# Fitting a nanobody to YdaS

The target is YdaS, a Cro-superfamily DNA-binding transcriptional regulator from Herbaspirillum.

Target sequence: MTLLQFLNSLSPESRARLAVHCETSFEYLRQIGYGNRPCSPKIAVCIERESGGIITRKSLFPNDWEKVWPELAVEELSSRSELG

Starting nanobody: QVQLVESGGGSVQAGGSLRLSCAASGTTSGINVLGWFRQAPGKEREGVAALLITYELTYYADSVKGRFTVSLDNAKNTVYLQMNSLKPEDTALYYCAARLYRVPGPLFSPRGWYWGQGTQVTVSA

Computed backbone of the complex, before any changes:
Amino acid sequence: MTLLQFLNSLSPESRARLAVHCETSFEYLRQIGYGNRPCSPKIAVCIERESGGIITRKSLFPNDWEKVWPELAVEELSSRSELG
Amino acid sequence: QVQLVESGGGSVQAGGSLRLSCAASGTTSGINVLGWFRQAPGKEREGVAALLITYELTYYADSVKGRFTVSLDNAKNTVYLQMNSLKPEDTALYYCAARLYRVPGPLFSPRGWYWGQGTQVTVSA
């Protein structure tokens, strides 16, 4: 699921709630989804939290997530080692 | 602390239907995702369906999309999984699960959930 698909699935009330919780406008979130505006780490964490993890901060930072959240690389290794 | 109790499991022939129930009790504040996982013998536990409570959105694994429906009765604090067109591949132990708002991570991450005890679903050919 893309960020735009998630945003478009929201009711008008839910769109306002998401914008308030992420301390931004819904239109700014939509522009992030189009690729027209940058996503900050704060907004990325908020989107992940509010979407229940269907939209991840790694998906919003595909090239830079490890530089911003190095602990996520460690968590992936721990999860993989449990499969052994 | 939340307690989750599943019911409604059983045996059914392929093409049949079952409805699982999950009663939530105890402290439910801060739960933002309710869902269902399943584990077949010799396989890892996998996500099946989830309901994002605040935004009333549902998510499904591709293998069950169009056949399974998750729903919530807020008055009863009960989550349901309606399973239609059941296949032998759906045979598994089905777990109700709950995740807190403050727990980050991918939706069907194997970590960060409160679990029920599980209810067995067996689908014969």

The site centres on target residues Glu48 to Ile54, where a helix runs into a loop, flanked by the target's N-terminal region and C-terminal helix. Numbering is sequential along each chain, rather than by an antibody scheme, and every replacement is in the binder. All structures and binding effects here are computed, not measured.

## The binding loops around target Arg49 and Gly52

Problem: Binder Arg99 hydrogen-bonds to target Gly52's backbone, Pro104 grazes target Glu48 and Arg57, and Pro106 rests on target Thr56. Is the R99Y, P104R, P106E variant worth pursuing for binding?

Solution: No, it is predicted to bind far worse, and the starting design stays. The model finds no reliable pose, so the cause is unclear.

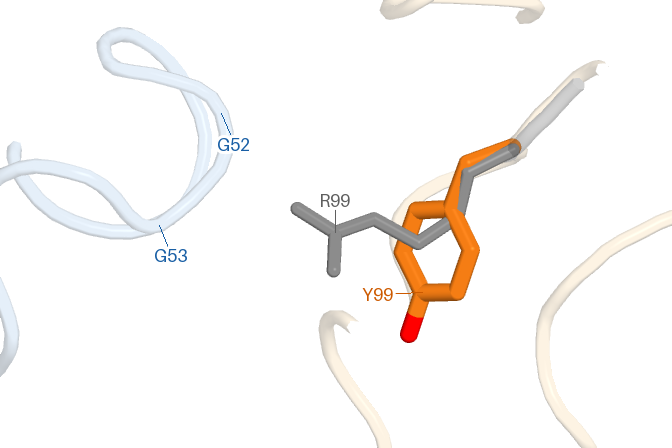
R99Y near target Gly52 and Gly53, with the old side chain gray, the new one orange and target residues blue. These views use one predicted model apiece and draw its polar contacts as dashes; the text counts only contacts that most of the models share.

Problem: Binder Thr54 barely reaches target Arg17, and Pro104 only brushes target Glu48 and Arg57. Would T54L with P104L outcompete the starting design?

Solution: Yes, plausibly it would, by prediction, and both are carried forward. Leu54 packs against target Arg17 and hydrogen-bonds to it through its own backbone. Leu104 lies against target Glu48, Arg49 and Arg57. Long charged side chains have greasy stems, which the leucines probably cover.

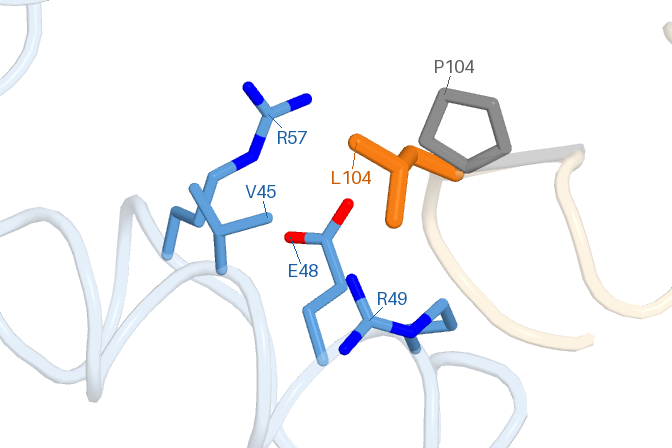
P104L beside target Val45, Glu48, Arg49 and Arg57.

Problem: Binder Leu52 touches target Ser51 and Ile54, and Leu104 covers those stems. Leu107 packs against target Ile54 and shares a backbone hydrogen bond with target Gly53. Briefly: L52I, L104F, L107N and binding?

Solution: They are predicted to impair it and are dropped. Ile52 keeps the same partners, while Phe104 trades target Arg57 for Val45. Asn107 adds a bond to target Gly52's backbone but leaves Ile54, and that lost hydrophobic contact may matter.

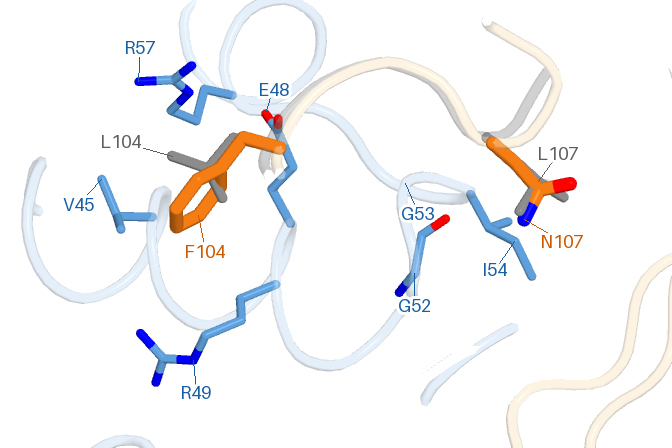
L104F and L107N near target Glu48, Arg49, Gly53 and Ile54.

Problem: Binder Val33 skims target Gly52, Leu100 has no steady contact, and Leu107 holds target Gly53 and Ile54. Is V33I, L100G, L107P worth pursuing?

Solution: No, modelled binding is worse, so it is discarded. Ile33 now meets target Gly52, but Pro107 has no backbone NH to donate, and the hydrogen bond to target Gly53 disappears. Other packing contacts fade too, perhaps because proline and glycine reshape CDR3.

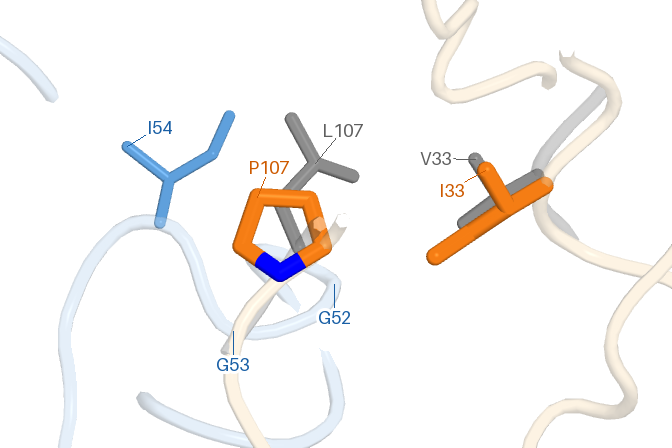
L107P and V33I near target Gly52, Gly53 and Ile54.

## The target's charged side chains and exposed backbone

Problem: Binder Asn32 bonds to target Arg49's backbone, Leu54 holds target Arg17, and Arg111 forms salt bridges with target Glu75 and Glu82. Would N32R, L54P, R111H outcompete the best design so far?

Solution: Plausibly not; the prediction has them evenly matched, and nothing is kept. Arg32 gains a salt bridge with target Glu50 but sits near the like-charged Arg17. Pro54 loses the backbone bond and His111 the salt bridges, so gains and losses may cancel.

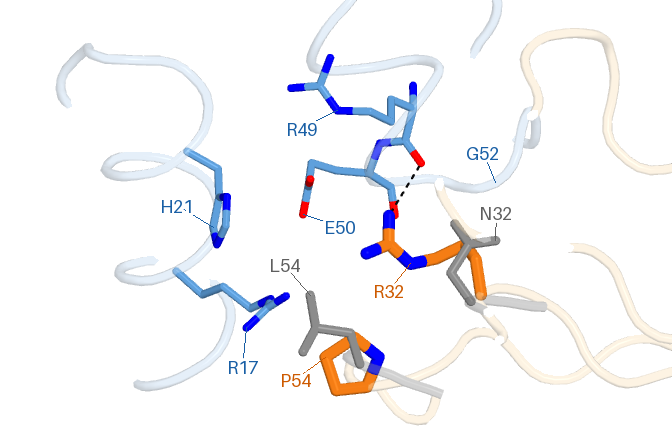
N32R and L54P near target Arg17, Arg49 and Glu50.

Problem: Binder Leu52 lies against target Ser51 and Ile54, while Arg111 pairs with target Glu75 and Glu82. Briefly: L52N, R111S and binding?

Solution: No effect is predicted, and neither is adopted. Asn52 swaps packing for hydrogen bonds to the backbone of target Glu50 and Ser51, while Ser111 makes no lasting contact. Either the changes offset each other or both matter little.

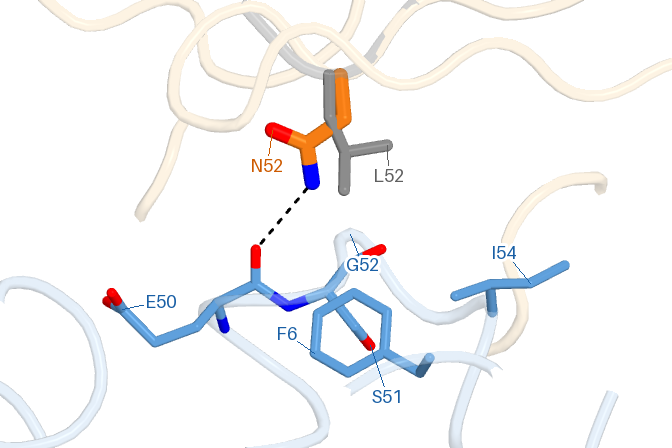
L52N near target Glu50, Ser51 and Ile54.

Problem: Binder Arg99 bonds to target Gly52, and Leu104 covers target Glu48, Arg49 and Arg57. Is R99L with L104E worth pursuing?

Solution: No, it is expected to bind worse and is set aside. Leu99 loses the hydrogen bond. Glu104 forms a salt bridge with target Arg57 but gives up the packing, probably a poor trade on a surface where water competes for charges.

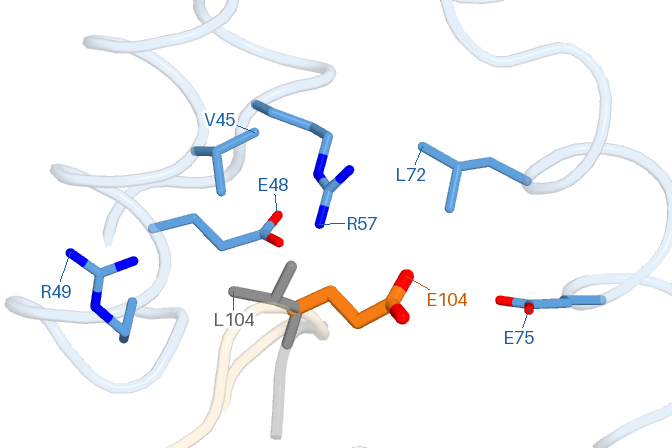
L104E near target Glu48, Arg49 and Arg57.

Problem: Binder Asn32 bonds to target Arg49's backbone, Leu52 touches target Ser51 and Ile54, and Glu56 has no steady partner. Would N32Q, L52N, E56D outcompete the best design so far?

Solution: Yes, the model suggests it would, and all three are kept. The longer Gln32 bonds to the backbone of both target Arg49 and Glu50, Asn52 bonds to that of target Glu50 and Ser51, and Asp56 remains unengaged. Amides likely suit the exposed carbonyls at this helix end, though no replacement earns the credit alone.

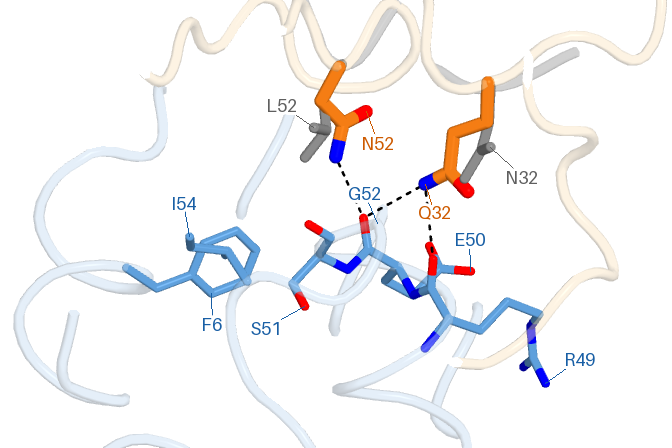
L52N and N32Q near target Arg49, Glu50 and Ser51.

Problem: Binder Asn52 now bonds to target Glu50 and Ser51, and Tyr59 packs against target Met1 and Ile54. Briefly: N52K, Y59L and binding?

Solution: They impair predicted binding severely and are rejected. No trustworthy pose emerges. Lysine may fit poorly in the small amide's place, or the aromatic ring may be missed.

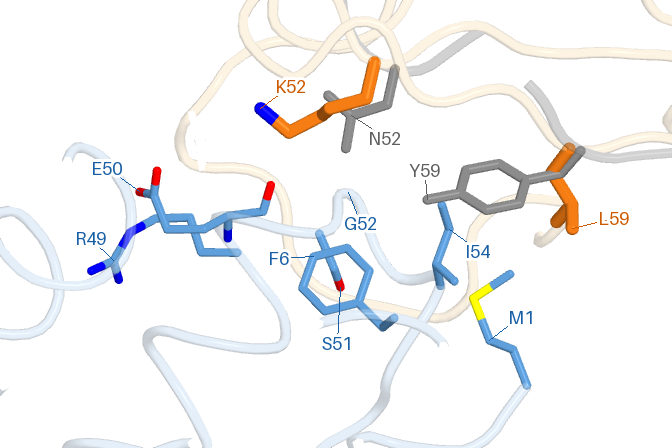
N52K and Y59L near target Met1, Glu50, Ser51 and Ile54.

## The flanks of the site

Problem: Binder Leu57 touches target Phe6, Gly105 makes a backbone bond to target Glu48, and Pro110 rests on target Ser79 and Leu83. Is L57S, G105R, P110T worth pursuing?

Solution: Not for binding; the prediction is about unchanged, and the variant is left behind. Arg105 keeps the backbone bond and adds a salt bridge to target Glu75. This may offset the contacts lost at binder positions 57, 99 and 110.

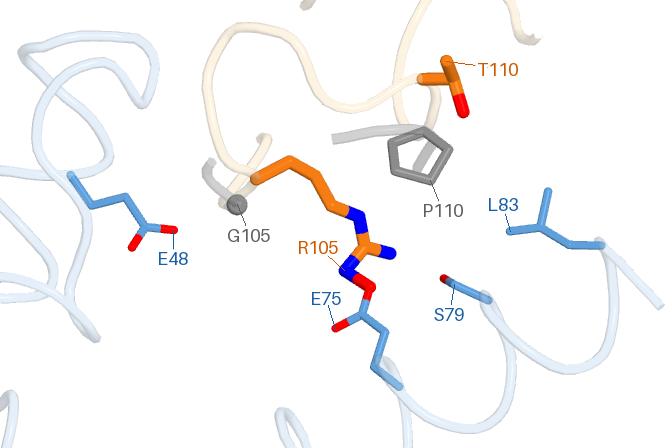
G105R and P110T near target Glu48, Glu75, Ser79 and Leu83.

Problem: Binder Arg102 hardly touches target Arg49, and Phe108 has no steady contact. Would R102G with F108W outcompete the best design so far?

Solution: Yes, it is predicted to, and both are carried forward. Neither new residue gains a contact, so the explanation is uncertain. Elsewhere, binder Leu57 reaches target Ser9 and Leu10, Tyr59 bonds to target Ser51's backbone, and Leu104 leaves target Arg57. Removing a positive charge near target Arg49, or reseating the loop, might help.

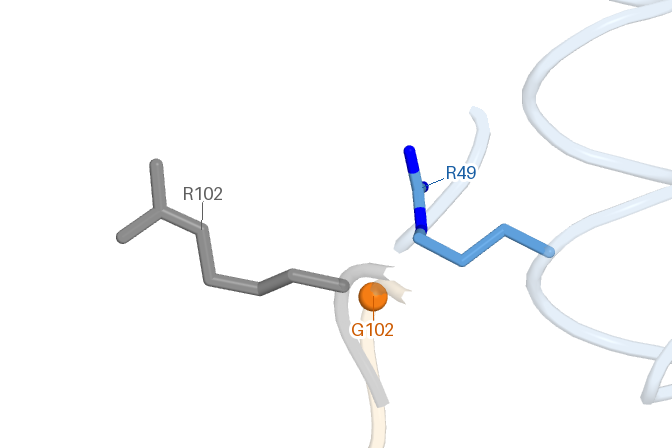
R102G beside target Arg49.

Problem: Binder Tyr59 contacts target Met1, Ser51 and Ile54, while Leu104 now covers target Val45, Glu48 and Arg49. Briefly: Y59T, L104E and binding?

Solution: They impair it in the model and are dropped. Thr59 retains only target Ile54, and Glu104 again exchanges packing for a salt bridge with target Arg57. Binder Leu57 also loosens, so lost packing is the likely cost.

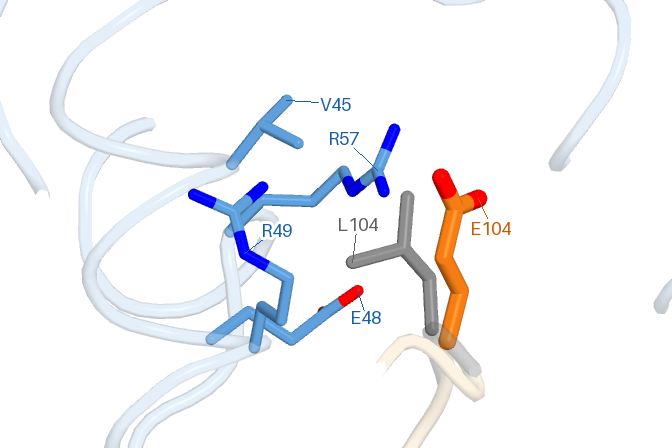
L104E near target Val45, Glu48, Arg49 and Arg57.

Problem: Binder Leu57 touches target Phe6, Ser9 and Leu10, Tyr59 spans target Met1, Ser51 and Ile54, and Pro106 sits on target Thr56. Is L57M, Y59H, P106S worth pursuing?

Solution: Not for binding; computed binding is similar, and none is kept. Met57 packs against target Met1 and Phe6, while Ser106 makes only glancing contact. His59 loses the hydrogen bond but still covers target Met1 and Ile54, suggesting that another ring can serve here.

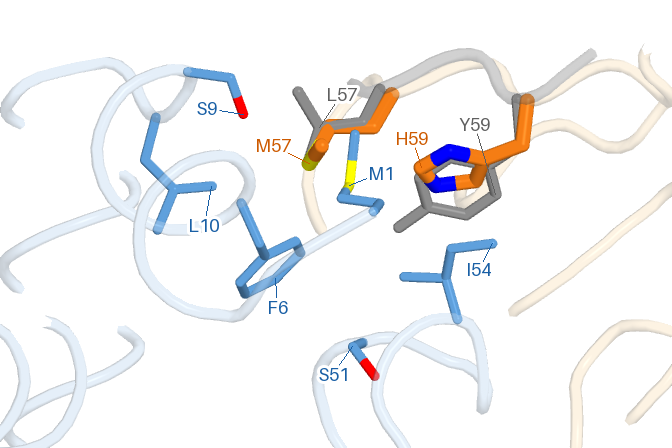
L57M and Y59H near target Met1, Phe6, Leu10 and Ile54.

## The CDR2 and CDR3 contact patches

Problem: Binder Asn52 bonds to target Glu50 and Ser51, and Gly105 to target Glu48. Tyr55 nestles among target Leu10, Ser14, Arg17 and Leu18 and hydrogen-bonds to target Glu50. Would N52Y, Y55H, G105N outcompete the best design so far?

Solution: No, it is predicted to lose badly and is discarded. Without a dependable pose, crowding at position 52 and a smaller ring at 55 are only possible explanations.

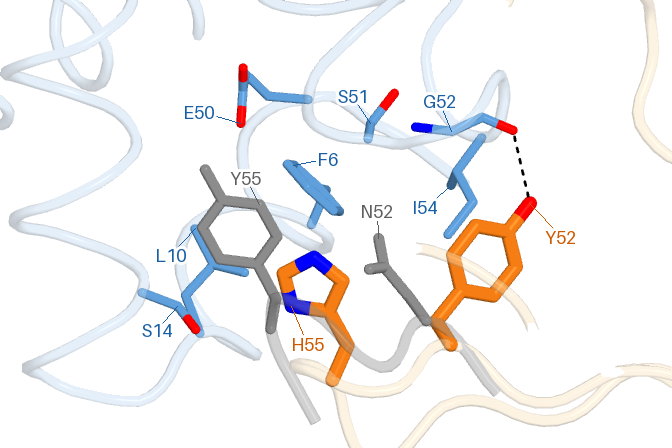
Y55H and N52Y near target Leu10, Ser14, Glu50 and Ser51.

Problem: Binder Leu107 holds target Gly53 and Ile54, and Pro110 touches target Leu83. Briefly: L107D, P110R and binding?

Solution: They sharply impair modelled binding and are rejected. Neither new residue keeps a steady contact, and binder Pro106 leaves target Thr56. Charged side chains probably suit these hydrophobic partners poorly.

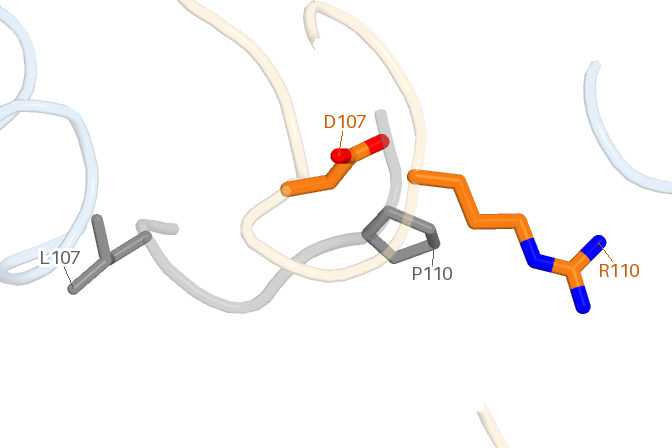
L107D and P110R, with the old binder laid onto the new pose and no target residue close enough to draw.

Problem: Binder Asn52 bonds to target Glu50 and Ser51, Tyr55 spans target Leu10 to Leu18 and bonds to Glu50, and Gly105 bonds to target Glu48. Is N52L, Y55H, G105Y worth pursuing?

Solution: No, predicted binding is worse, and it is not kept. Leu52 merely packs against target Ser51, and Tyr105 loses the backbone bond. His55 bonds to target Ser14 but lets go of target Arg17, Leu18 and Glu50. The thinner hydrogen-bond network around target Glu50 likely contributes.

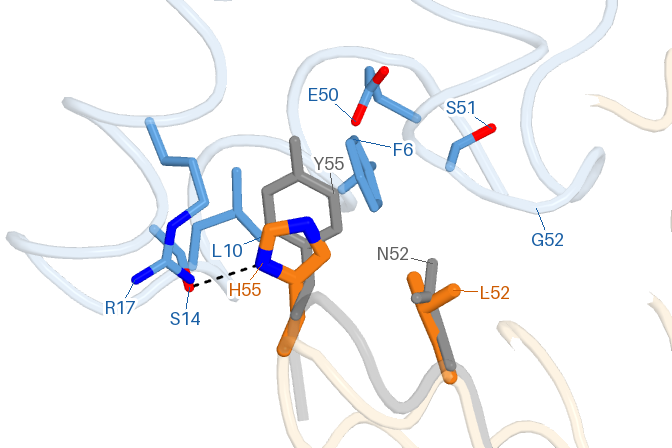
Y55H and N52L near target Ser14, Arg17, Glu50 and Ser51.

## What YdaS wants from a binder

The best design overall carries N32Q, L52N, T54L, E56D, R102G, P104L and F108W. It has a confidently modelled interface and is predicted to bind far better than the start.

Final sequence: QVQLVESGGGSVQAGGSLRLSCAASGTTSGIQVLGWFRQAPGKEREGVAALNILYDLTYYADSVKGRFTVSLDNAKNTVYLQMNSLKPEDTALYYCAARLYGVLGPLWSPRGWYWGQGTQVTVSA

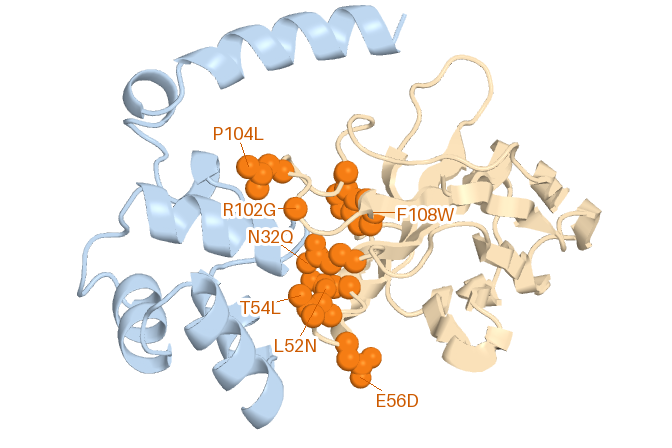
The final complex, with the target pale blue, the binder pale orange and side chains that differ from the start as orange spheres.

Replacements came in groups, so single-position lessons are inferences. The predictions favor amides at binder positions 32 and 52 to meet the backbone of target Arg49 to Ser51. They retain binder Tyr55 and Tyr101, which both hydrogen-bond to target Glu50, and a ring at 59 over target Met1 and Ile54.

They also favor leucine at binder 54 against target Arg17, at 104 against target Val45, Glu48 and Arg49, and at 107, which combines a backbone bond to target Gly53 with packing on Ile54. Binder Gly102 and Trp108 are favored as a pair, for unclear reasons, while positions 57 and 111 look more tolerant.

The predictions argue against lysine or tyrosine at binder 52, histidine at 55, and proline or polar side chains at 107. They also discourage giving up the packing at 104 for a salt bridge.